# Side-chain swaps in a nanobody against a 2EXR domain-containing protein

The target is a 2EXR domain-containing protein from Pleosporales fungi, possibly just one domain of it.

Target sequence: MTVEPRTVNAELTHQTPTDREYYLISSTLVPAVLQACREAQNHGLYQKAFSELAVHGHGAQYVWVDFATDTIDIGESMFDSFKPVASSIQHLRFAREMQAEWFYHTEVEDVKYFVNAKEIWVVPLDGLFSCVGATEEHYWPCGDESVFFIDPDNRERVFRGPDGEDEIDTMYGPKEGMSR

Starting nanobody: QVQLQESGGGTVQPGGSLKLSCSAAPEGGVRILIMGWFRQAPGQEREFVAGIRRKRGKAYYADSVKGRFTISRDNAMNAVYLQMNSVKAEDTAVYYCAAFLRYSYYLSASTADYWGQGTQVTVSS

Co-folded model of the target and the binder:
């Protein structure tokens, strides 16, 4: 039995915007093979993960993950909240406004916690053009060539590393001579 | 804060060549993404001439200078250079070094973050 790569949602959320208590949620369904067979669970195709982030009585208590193949999508969850489990994540996905002042100058430094990341997938909520410069300006533990930018308006469209940034720059980059 | 210092301005004959230099002194860990050159002739608005991404070296040129001017960088010296070849009377202007801290859709005077003092280039017979 082979494990297919998938994107696993693992986010921290709160009951109200002013609530300081965050708890784990996941919108990803439990793999069908785990539901059908106890023995498959015991042979380690998937493991229970992220229990360190769980709050008893609220949300998910863990998420089924194969860290070697699954991409972990934390959405807009704070990187600092994932610090206790960051070293387990090999394929990270997150969403941010890349040019927002807090992310650009401060929060992006916390990506360093994902010391074992082999790939990092970025959904730039402020548009693809916001990714130009990302591999020049920020540290990426997976290396620049393993950073991927997902078009927020067409999630099938993906740009890889510095060459991907150059492609985005060609499509949307500075155009001198435009009248204003 | 970024301090920019231009040098290399002067008088040059039409068809001649001149090389401008700009050194940057960024403070407090400020990271410059793009350095470039603008120019301003008397009675005109400041216009983009050329820019270069500091780390990756991709260059951008105004149409009026494309093929005649070349921008280059020396990251060890925190410097950029503008090689002006085949100069024309229309190239006479004060040339300003500029720094951009972020990528911008437009390389324009309104999007530049820091400016040098300027250096005069005069093209005359």
């Amino acid at each position: 039995m082979t494990v297919e790569p998938r994107t696993v949602n693992a986010e921290l959320t709160h009951q109200t915007p002013t609530d300081r208590e965050y708890y784990l949620i996941s919108s990803t369904l439990v793999p069908a093979v785990l539901q059908a067979c106890r023995e498959a669970q015991n042979h380690g195709l998937y493991q229970k993960a992220f229990s360190e982030l769980a709050v008893h009585g609220h949300g998910a208590q863990y998420v089924w993950v194969d860290f070697a193949t699954d991409t972990i999508d934390i959405g807009e969850s704070m990187f600092d909240s994932f610090k206790p489990v960051a070293s387990s994540i090999q394929h990270l996905r997150f969403a941010r406004e890349m040019q927002a002042e807090w992310f650009y100058h401060t929060e992006v430094e916390d990506v360093k916690y994902f010391v074992n990341a082999k790939e990092i997938w970025v959904v730039p909520l402020d548009g693809l053009f916001s990714c130009v410069g990302a591999t020049e300006e920020h540290y990426w533990p997976c290396g620049d060539e393993s950073v991927f930018f997902i078009d927020p308006d067409n999630r099938e469209r993906v740009f890889r590393g510095p060459d991907g940034e150059d492609e985005i720059d060609t499509m949307y980059g500075p155009k001198e001579g435009m009248s204003r | 804060q970024v301090q920019l210092q231009e040098s290399g301005g002067g008088t040059v004959q039409p068809g001649g060549s001149l090389k401008l230099s700009c050194s940057a002194a960024p403070e407090g860990g400020v990271r410059i993404l793009i350095m470039g050159w603008f120019r301003q002739a008397p009675g005109q608005e400041r216009e983009f001439v050329a820019g270069i991404r500091r780390k990756r070296g991709k260059a951008y040129y105004a149409d009026s200078v494309k093929g005649r001017f070349t921008i280059s960088r020396d990251n060890a010296m925190n410097a950029v250079y503008l090689q002006m070849n085949s100069v024309k009377a229309e190239d006479t202007a004060v040339y300003y070094c500029a720094a951009f801290l972020r990528y911008s859709y437009y390389l324009s005077a309104s999007t530049a973050d820091y400016w040098g003092q300027g250096t005069q280039v005069t093209v005359s017979s």

The site is largely helical and acidic, with target Glu136, Glu137, Asp166 and Asp169 near the hydrophobic Phe129 and Tyr172. The binder's CDR2 initially meets the acids, while CDR3 reaches the aromatic rings. Numbering is sequential along each chain.

Every structure and binding outcome here is computed, not measured. Each mutant is built from and compared with the working design, the best so far.

## p.Leu33Phe/p.Arg54Leu/p.Tyr106Met

True or false: these swaps strengthen binding?

Prediction: True, binding improves. In CDR1, Phe33 rests against target Glu136 and Glu137, where leucine reached only Glu137. Binder position 54 in CDR2 has no steady contact either way, and Met106 in CDR3 gives up tyrosine's packing on target Met178. No swap can be credited alone, and all are carried forward.

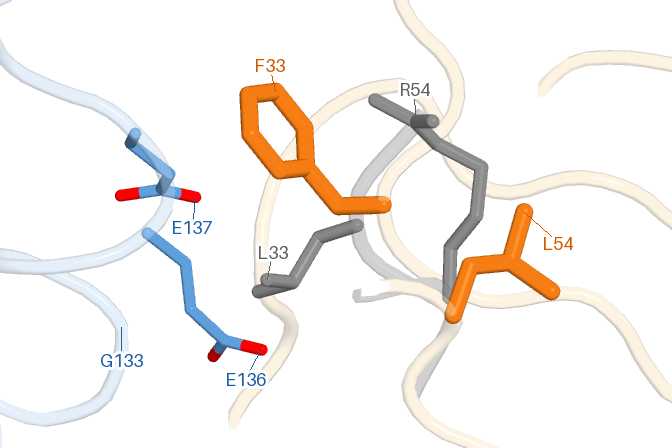
The p.Leu33Phe/p.Arg54Leu swaps by target Glu136 and Glu137, with old side chains gray, new ones orange and target residues blue. In every panel, a dashed line is a polar contact in that particular model; only those that persist from model to model count as bonds in the text.

## p.Arg53Met

Which way does this swap move binding?

Prediction: Sharply downward. Arg53 in CDR2 forms salt bridges with target Glu136, Glu165 and Asp166, whereas the methionine mutant cannot be placed reliably. This acidic patch probably needs the positive charge, so arginine stays.

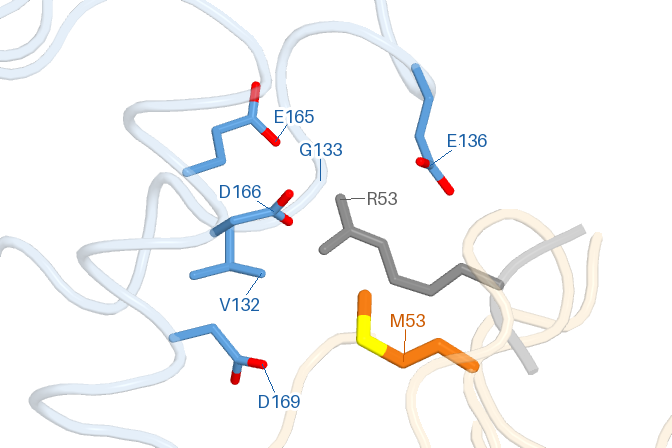
The p.Arg53Met swap by target Glu136, Glu165, Asp166 and Asp169.

## p.Phe33Leu/p.Tyr105Arg

Is this pair positive, negative or null for affinity?

Prediction: Null, most likely. Binder Leu33 covers the same glutamates as phenylalanine. Arg105 in CDR3 still lies against target Phe129 but lacks tyrosine's hydrogen bond to the target's Tyr172 backbone. Neither ring appears essential, though the working design is unchanged.

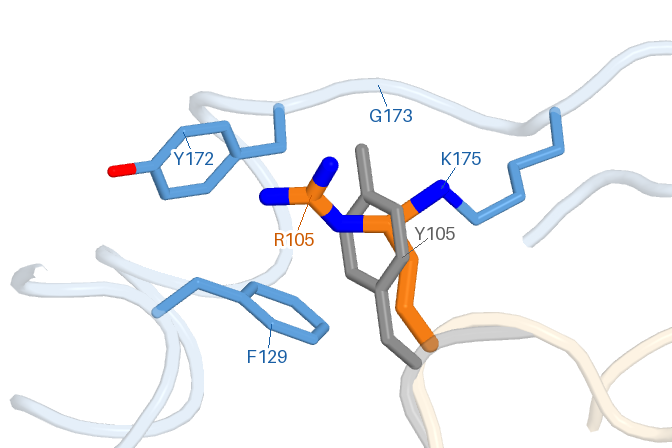
The p.Tyr105Arg swap by target Phe129 and Tyr172.

## p.Val30Ile/p.Phe100Gly

Are these swaps expected to increase affinity?

Prediction: No; a decrease is expected. Neither Val30 in CDR1 nor Phe100 in CDR3 steadily touches the target, yet the mutant's placement becomes uncertain. Replacing a ring with flexible glycine may loosen CDR3, but the contacts cannot say. Both swaps are dropped.

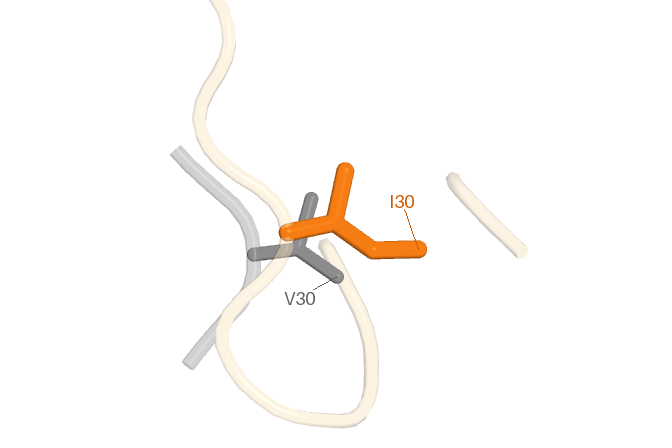
The p.Val30Ile swap, with no target residue close enough to draw.

## p.Tyr105Val

True or false: this swap tightens binding?

Prediction: True, binding improves. Binder Val105 trades the hydrogen bond to target Tyr172 for packing against that residue, and keeps its contact with target Phe129. A compact nonpolar group seems to suit these rings. Binder Arg31 also gains a salt bridge to target Glu137, although Arg53 loses the one to Glu165. Valine joins the working design.

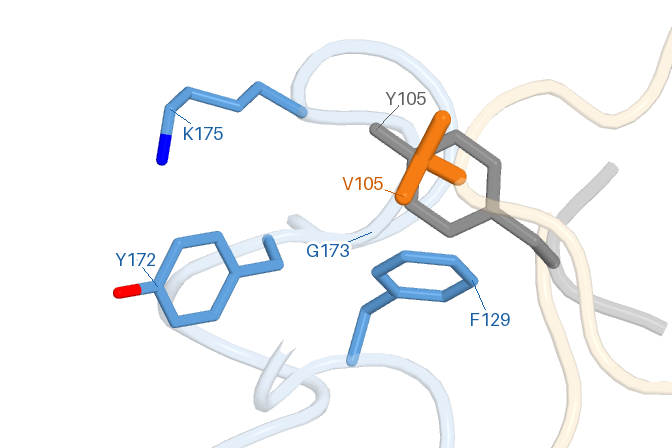
The p.Tyr105Val swap by target Phe129 and Tyr172.

## p.Ser108Trp/p.Ala109Ser

In which direction does binding change with these CDR3 swaps?

Prediction: No directional change. Trp108 reaches target Pro174 and Lys175, where serine had no steady contact, while position 109 stays clear. The binder shifts and loses salt bridges to target Glu136 and Glu137, perhaps cancelling the gain. Neither swap is kept.

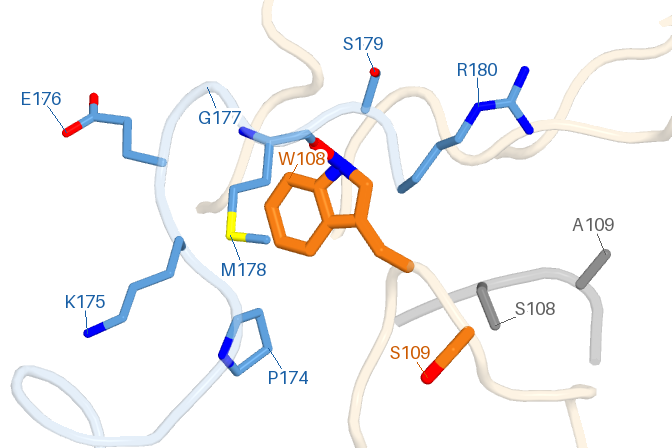
The p.Ser108Trp/p.Ala109Ser swaps by target Pro174, Lys175 and Met178.

## p.Leu101Thr/p.Met106Phe

Does this CDR3 pair rate as positive, negative or null for affinity?

Prediction: Negative, most likely. Binder Thr101, like leucine, only grazes target Tyr104, while Phe106 adds packing on target Met178. The binder moves, however, losing its Arg31 salt bridge and the Arg56 backbone hydrogen bond to target Glu136. The pair is discarded.

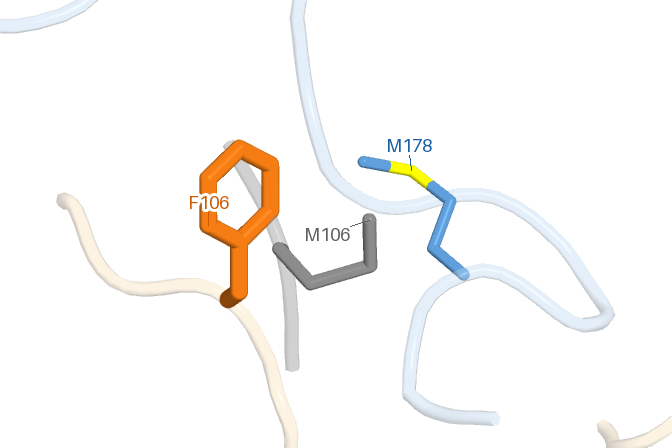
The p.Met106Phe swap by target Met178.

## p.Leu101Thr/p.Ser108Trp

Should this combination raise affinity?

Prediction: No; a decrease is expected. Binder Thr101 now makes a backbone hydrogen bond to target Tyr104, and Trp108 bonds to the target's Met178 backbone and lies against Arg180. But the binder shifts, breaking its Arg53 bridge to target Asp169 and its Arg102 bond to target His105. Threonine is suspect, having featured in the previous setback too, but is never tried alone. Neither swap stays.

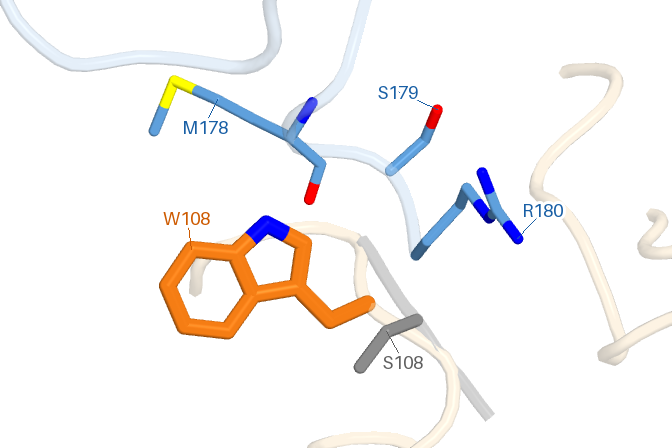
The p.Ser108Trp swap by target Met178, Ser179 and Arg180.

## p.Val105Trp/p.Met106Tyr

True or false: these swaps strengthen binding?

Prediction: False; binding gets much weaker. Binder Trp105 meets target Phe129 and Tyr172 as valine does, and Tyr106 adds contact with target Pro174. The binder's Arg31 salt bridge and its Tyr103 backbone bond to target Gln99 disappear. Adjacent bulky rings may crowd CDR3, and the working design stands.

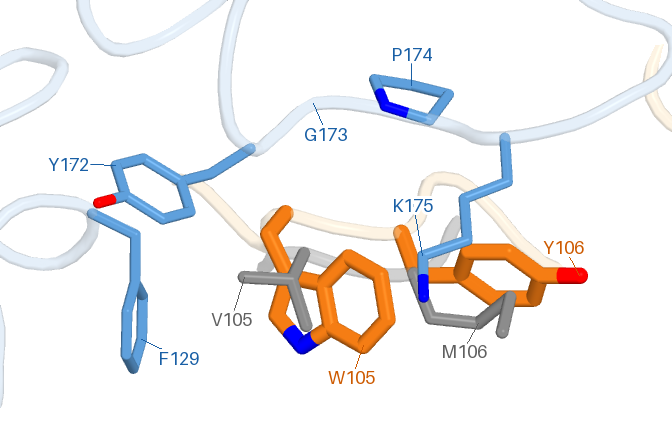
The p.Val105Trp/p.Met106Tyr swaps by target Phe129, Tyr172 and Pro174.

## p.Ser108Trp/p.Asp113Asn

Which way does binding go with this pair?

Prediction: Upward; binding improves. Binder Trp108 gains packing on target Arg180, a natural partner for an aromatic ring. Position 113 in CDR3 makes no steady contact, but removing its negative charge may help near an acidic target. The binder repositions, with Arg102 gaining a hydrogen bond to target Gln99. Tryptophan brought no net benefit with earlier partners, so credit goes to the pair, which is adopted.

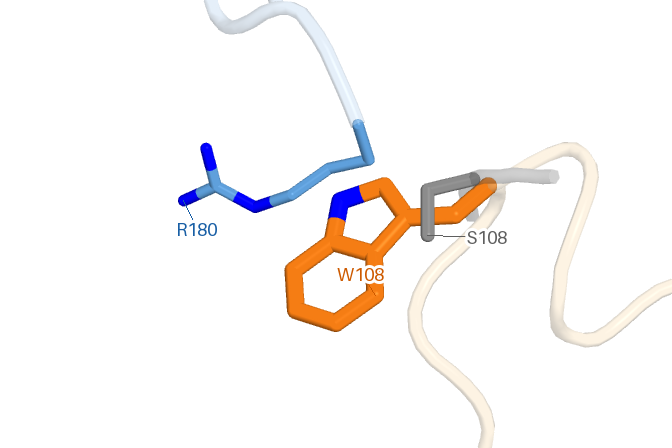
The p.Ser108Trp swap by target Arg180.

## p.Ala109Ser

Is this swap positive, negative or null for affinity?

Prediction: Null, most likely. Neither residue at binder position 109 holds a steady contact, so the added hydroxyl apparently has little to do. Neighbouring Trp108 picks up target Pro174 and Lys175, while binder Lys66 loses a salt bridge to target Glu176. Alanine remains.

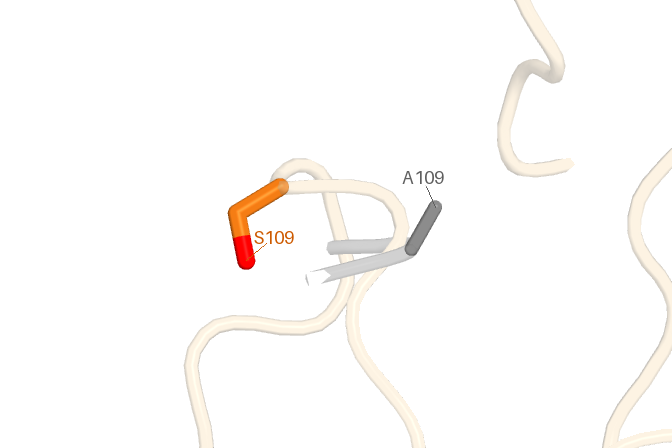
The p.Ala109Ser swap, with the old binder laid onto the new pose and no target residue close enough to draw.

## p.Val105Asp

Is this swap expected to increase affinity?

Prediction: No; a decrease is expected. Binder Val105 by now only brushes target Phe129 and Pro174, but aspartate loses even that, and the binder shifts. A short, negative side chain probably suits neither this nonpolar spot nor its acidic surroundings. Valine stays.

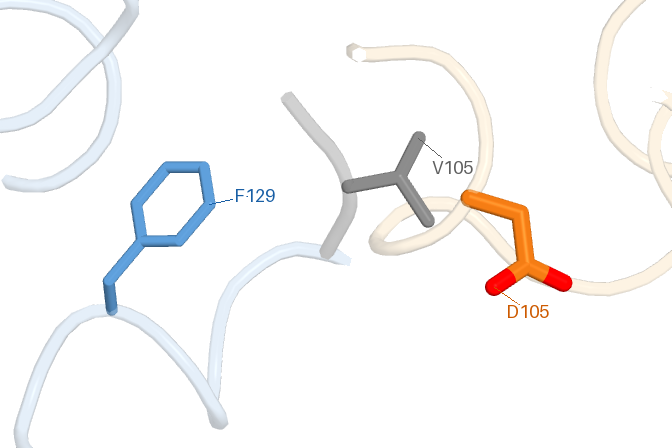
The p.Val105Asp swap by target Phe129.

## p.Lys55Arg/p.Arg102Ile/p.Val105Phe

True or false: these swaps improve binding?

Prediction: False; binding gets much weaker. In CDR2, Arg55 bridges to target Glu137, where lysine leaned on Glu136, and Phe105 in CDR3 packs against target Phe129 and Tyr172. Binder Ile102, however, forfeits arginine's salt bridge to target Glu101 and hydrogen bonds to Gln99 and His105, leaving only packing on Gln99 and Tyr104. That loss is a plausible cause, though not isolated. The mutant is set aside.

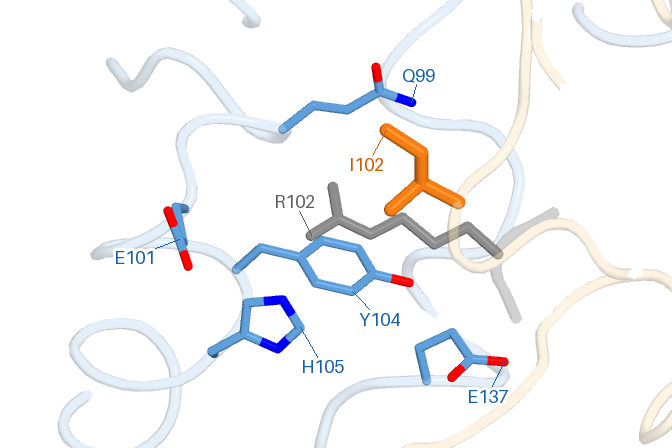
The p.Arg102Ile swap by target Gln99, Glu101, Tyr104 and His105.

## p.Lys55Arg/p.Tyr103Asn

In which direction do these swaps take binding?

Prediction: Upward; binding improves. Binder Arg55 leans on target Glu136 as lysine did. Asn103 in CDR3 keeps tyrosine's packing on target Val132 and Gly133 and its hydrogen bond to Glu136, and adds one to Glu137. Both swaps enter the working design.

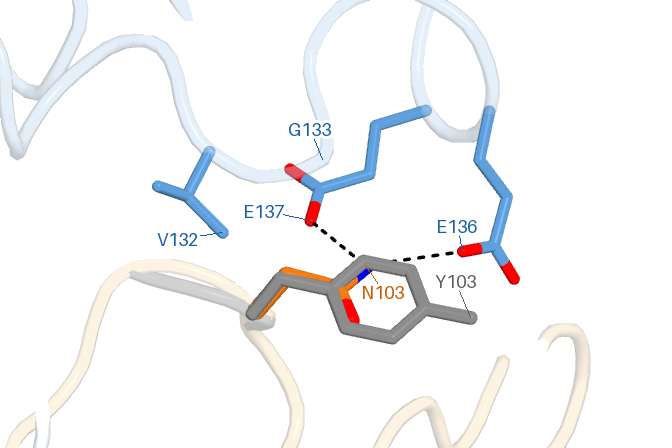
The p.Tyr103Asn swap by target Val132, Gly133, Glu136 and Glu137.

## p.Asn103Tyr

Does this reversal rate as positive, negative or null for affinity?

Prediction: Negative, most likely. Binder Tyr103 regains packing on target Glu136 but gives up the extra hydrogen bond to Glu137. Since binder Arg55 is unchanged, this isolates a benefit from asparagine, whose amide can presumably serve both glutamates. Asparagine is retained.

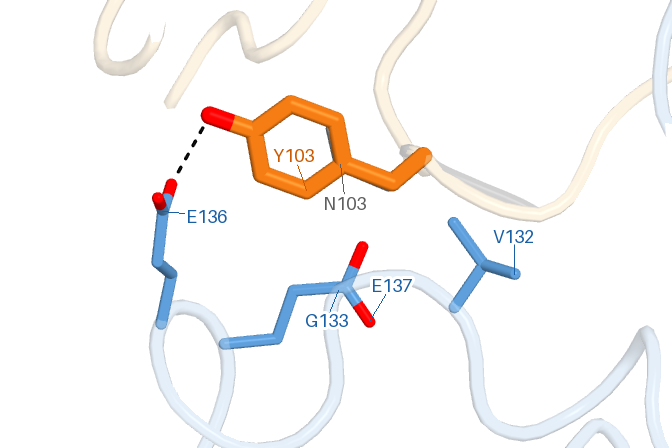
The p.Asn103Tyr swap by target Val132, Gly133, Glu136 and Glu137.

## p.Ser104Val/p.Trp108Glu

Should these CDR3 swaps raise affinity?

Prediction: No; a large decrease is expected. Binder Ser104 nestles against target Gln99 and Ser130 and hydrogen-bonds to the Phe129 backbone, whereas valine merely skims Phe129. Glu108 loses tryptophan's packing on target Met178 and Arg180, and the binder shifts. Either swap could be responsible, and neither is kept.

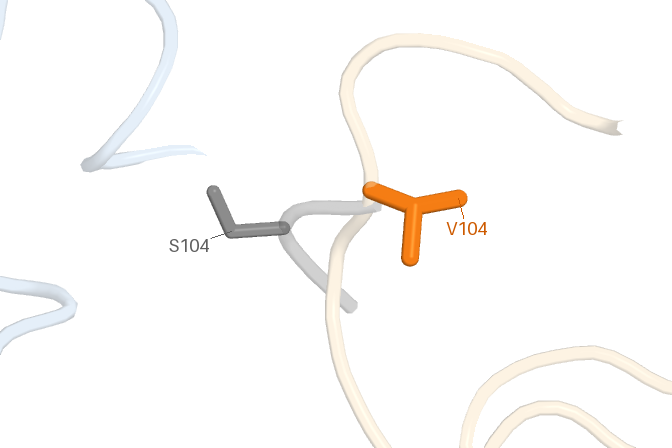
The p.Ser104Val swap, with the old binder laid onto the new pose and no target residue close enough to draw.

## The resulting design

The best design carries p.Leu33Phe/p.Arg54Leu/p.Lys55Arg/p.Tyr103Asn/p.Tyr105Val/p.Tyr106Met/p.Ser108Trp/p.Asp113Asn. It is predicted to bind far better than the start, with a confidently modelled interface.

Final sequence: QVQLQESGGGTVQPGGSLKLSCSAAPEGGVRIFIMGWFRQAPGQEREFVAGIRLRRGKAYYADSVKGRFTISRDNAMNAVYLQMNSVKAEDTAVYYCAAFLRNSVMLWASTANYWGQGTQVTVSS

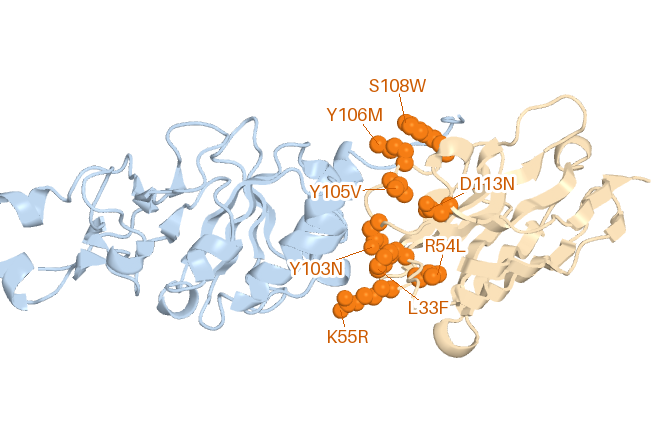
The final complex, with the target pale blue, the binder pale orange and side chains differing from the start as orange spheres.

## What does this target want from a binder?

The predictions favor positive CDR2 side chains against the target's acids: above all Arg53, which ends up paired with target Asp169, alongside Arg56 at Asp163 and Asp166 and Lys58 at Asp169.

In CDR3, they favor Arg102 for target Gln99, Glu101 and His105, an amide at 103 for Glu136 and Glu137, and a small hydrogen-bonding Ser104 at the Phe129 backbone. Compact, nonpolar valine does best at binder position 105. Trp108, together with neutral Asn113, is favored for reaching target Met178 and Arg180, beside backbone hydrogen bonds from binder Ala109 and Ser110 to Arg180.

The predictions argue against removing the binder's charge at 53 or placing aspartate at 105. On evidence from combined swaps only, they also discourage Gly100, Thr101, Ile102, Val104, Glu108 and bulky rings at 105 and 106. Extra contacts alone do not ensure better predicted binding, particularly when established polar bonds are lost.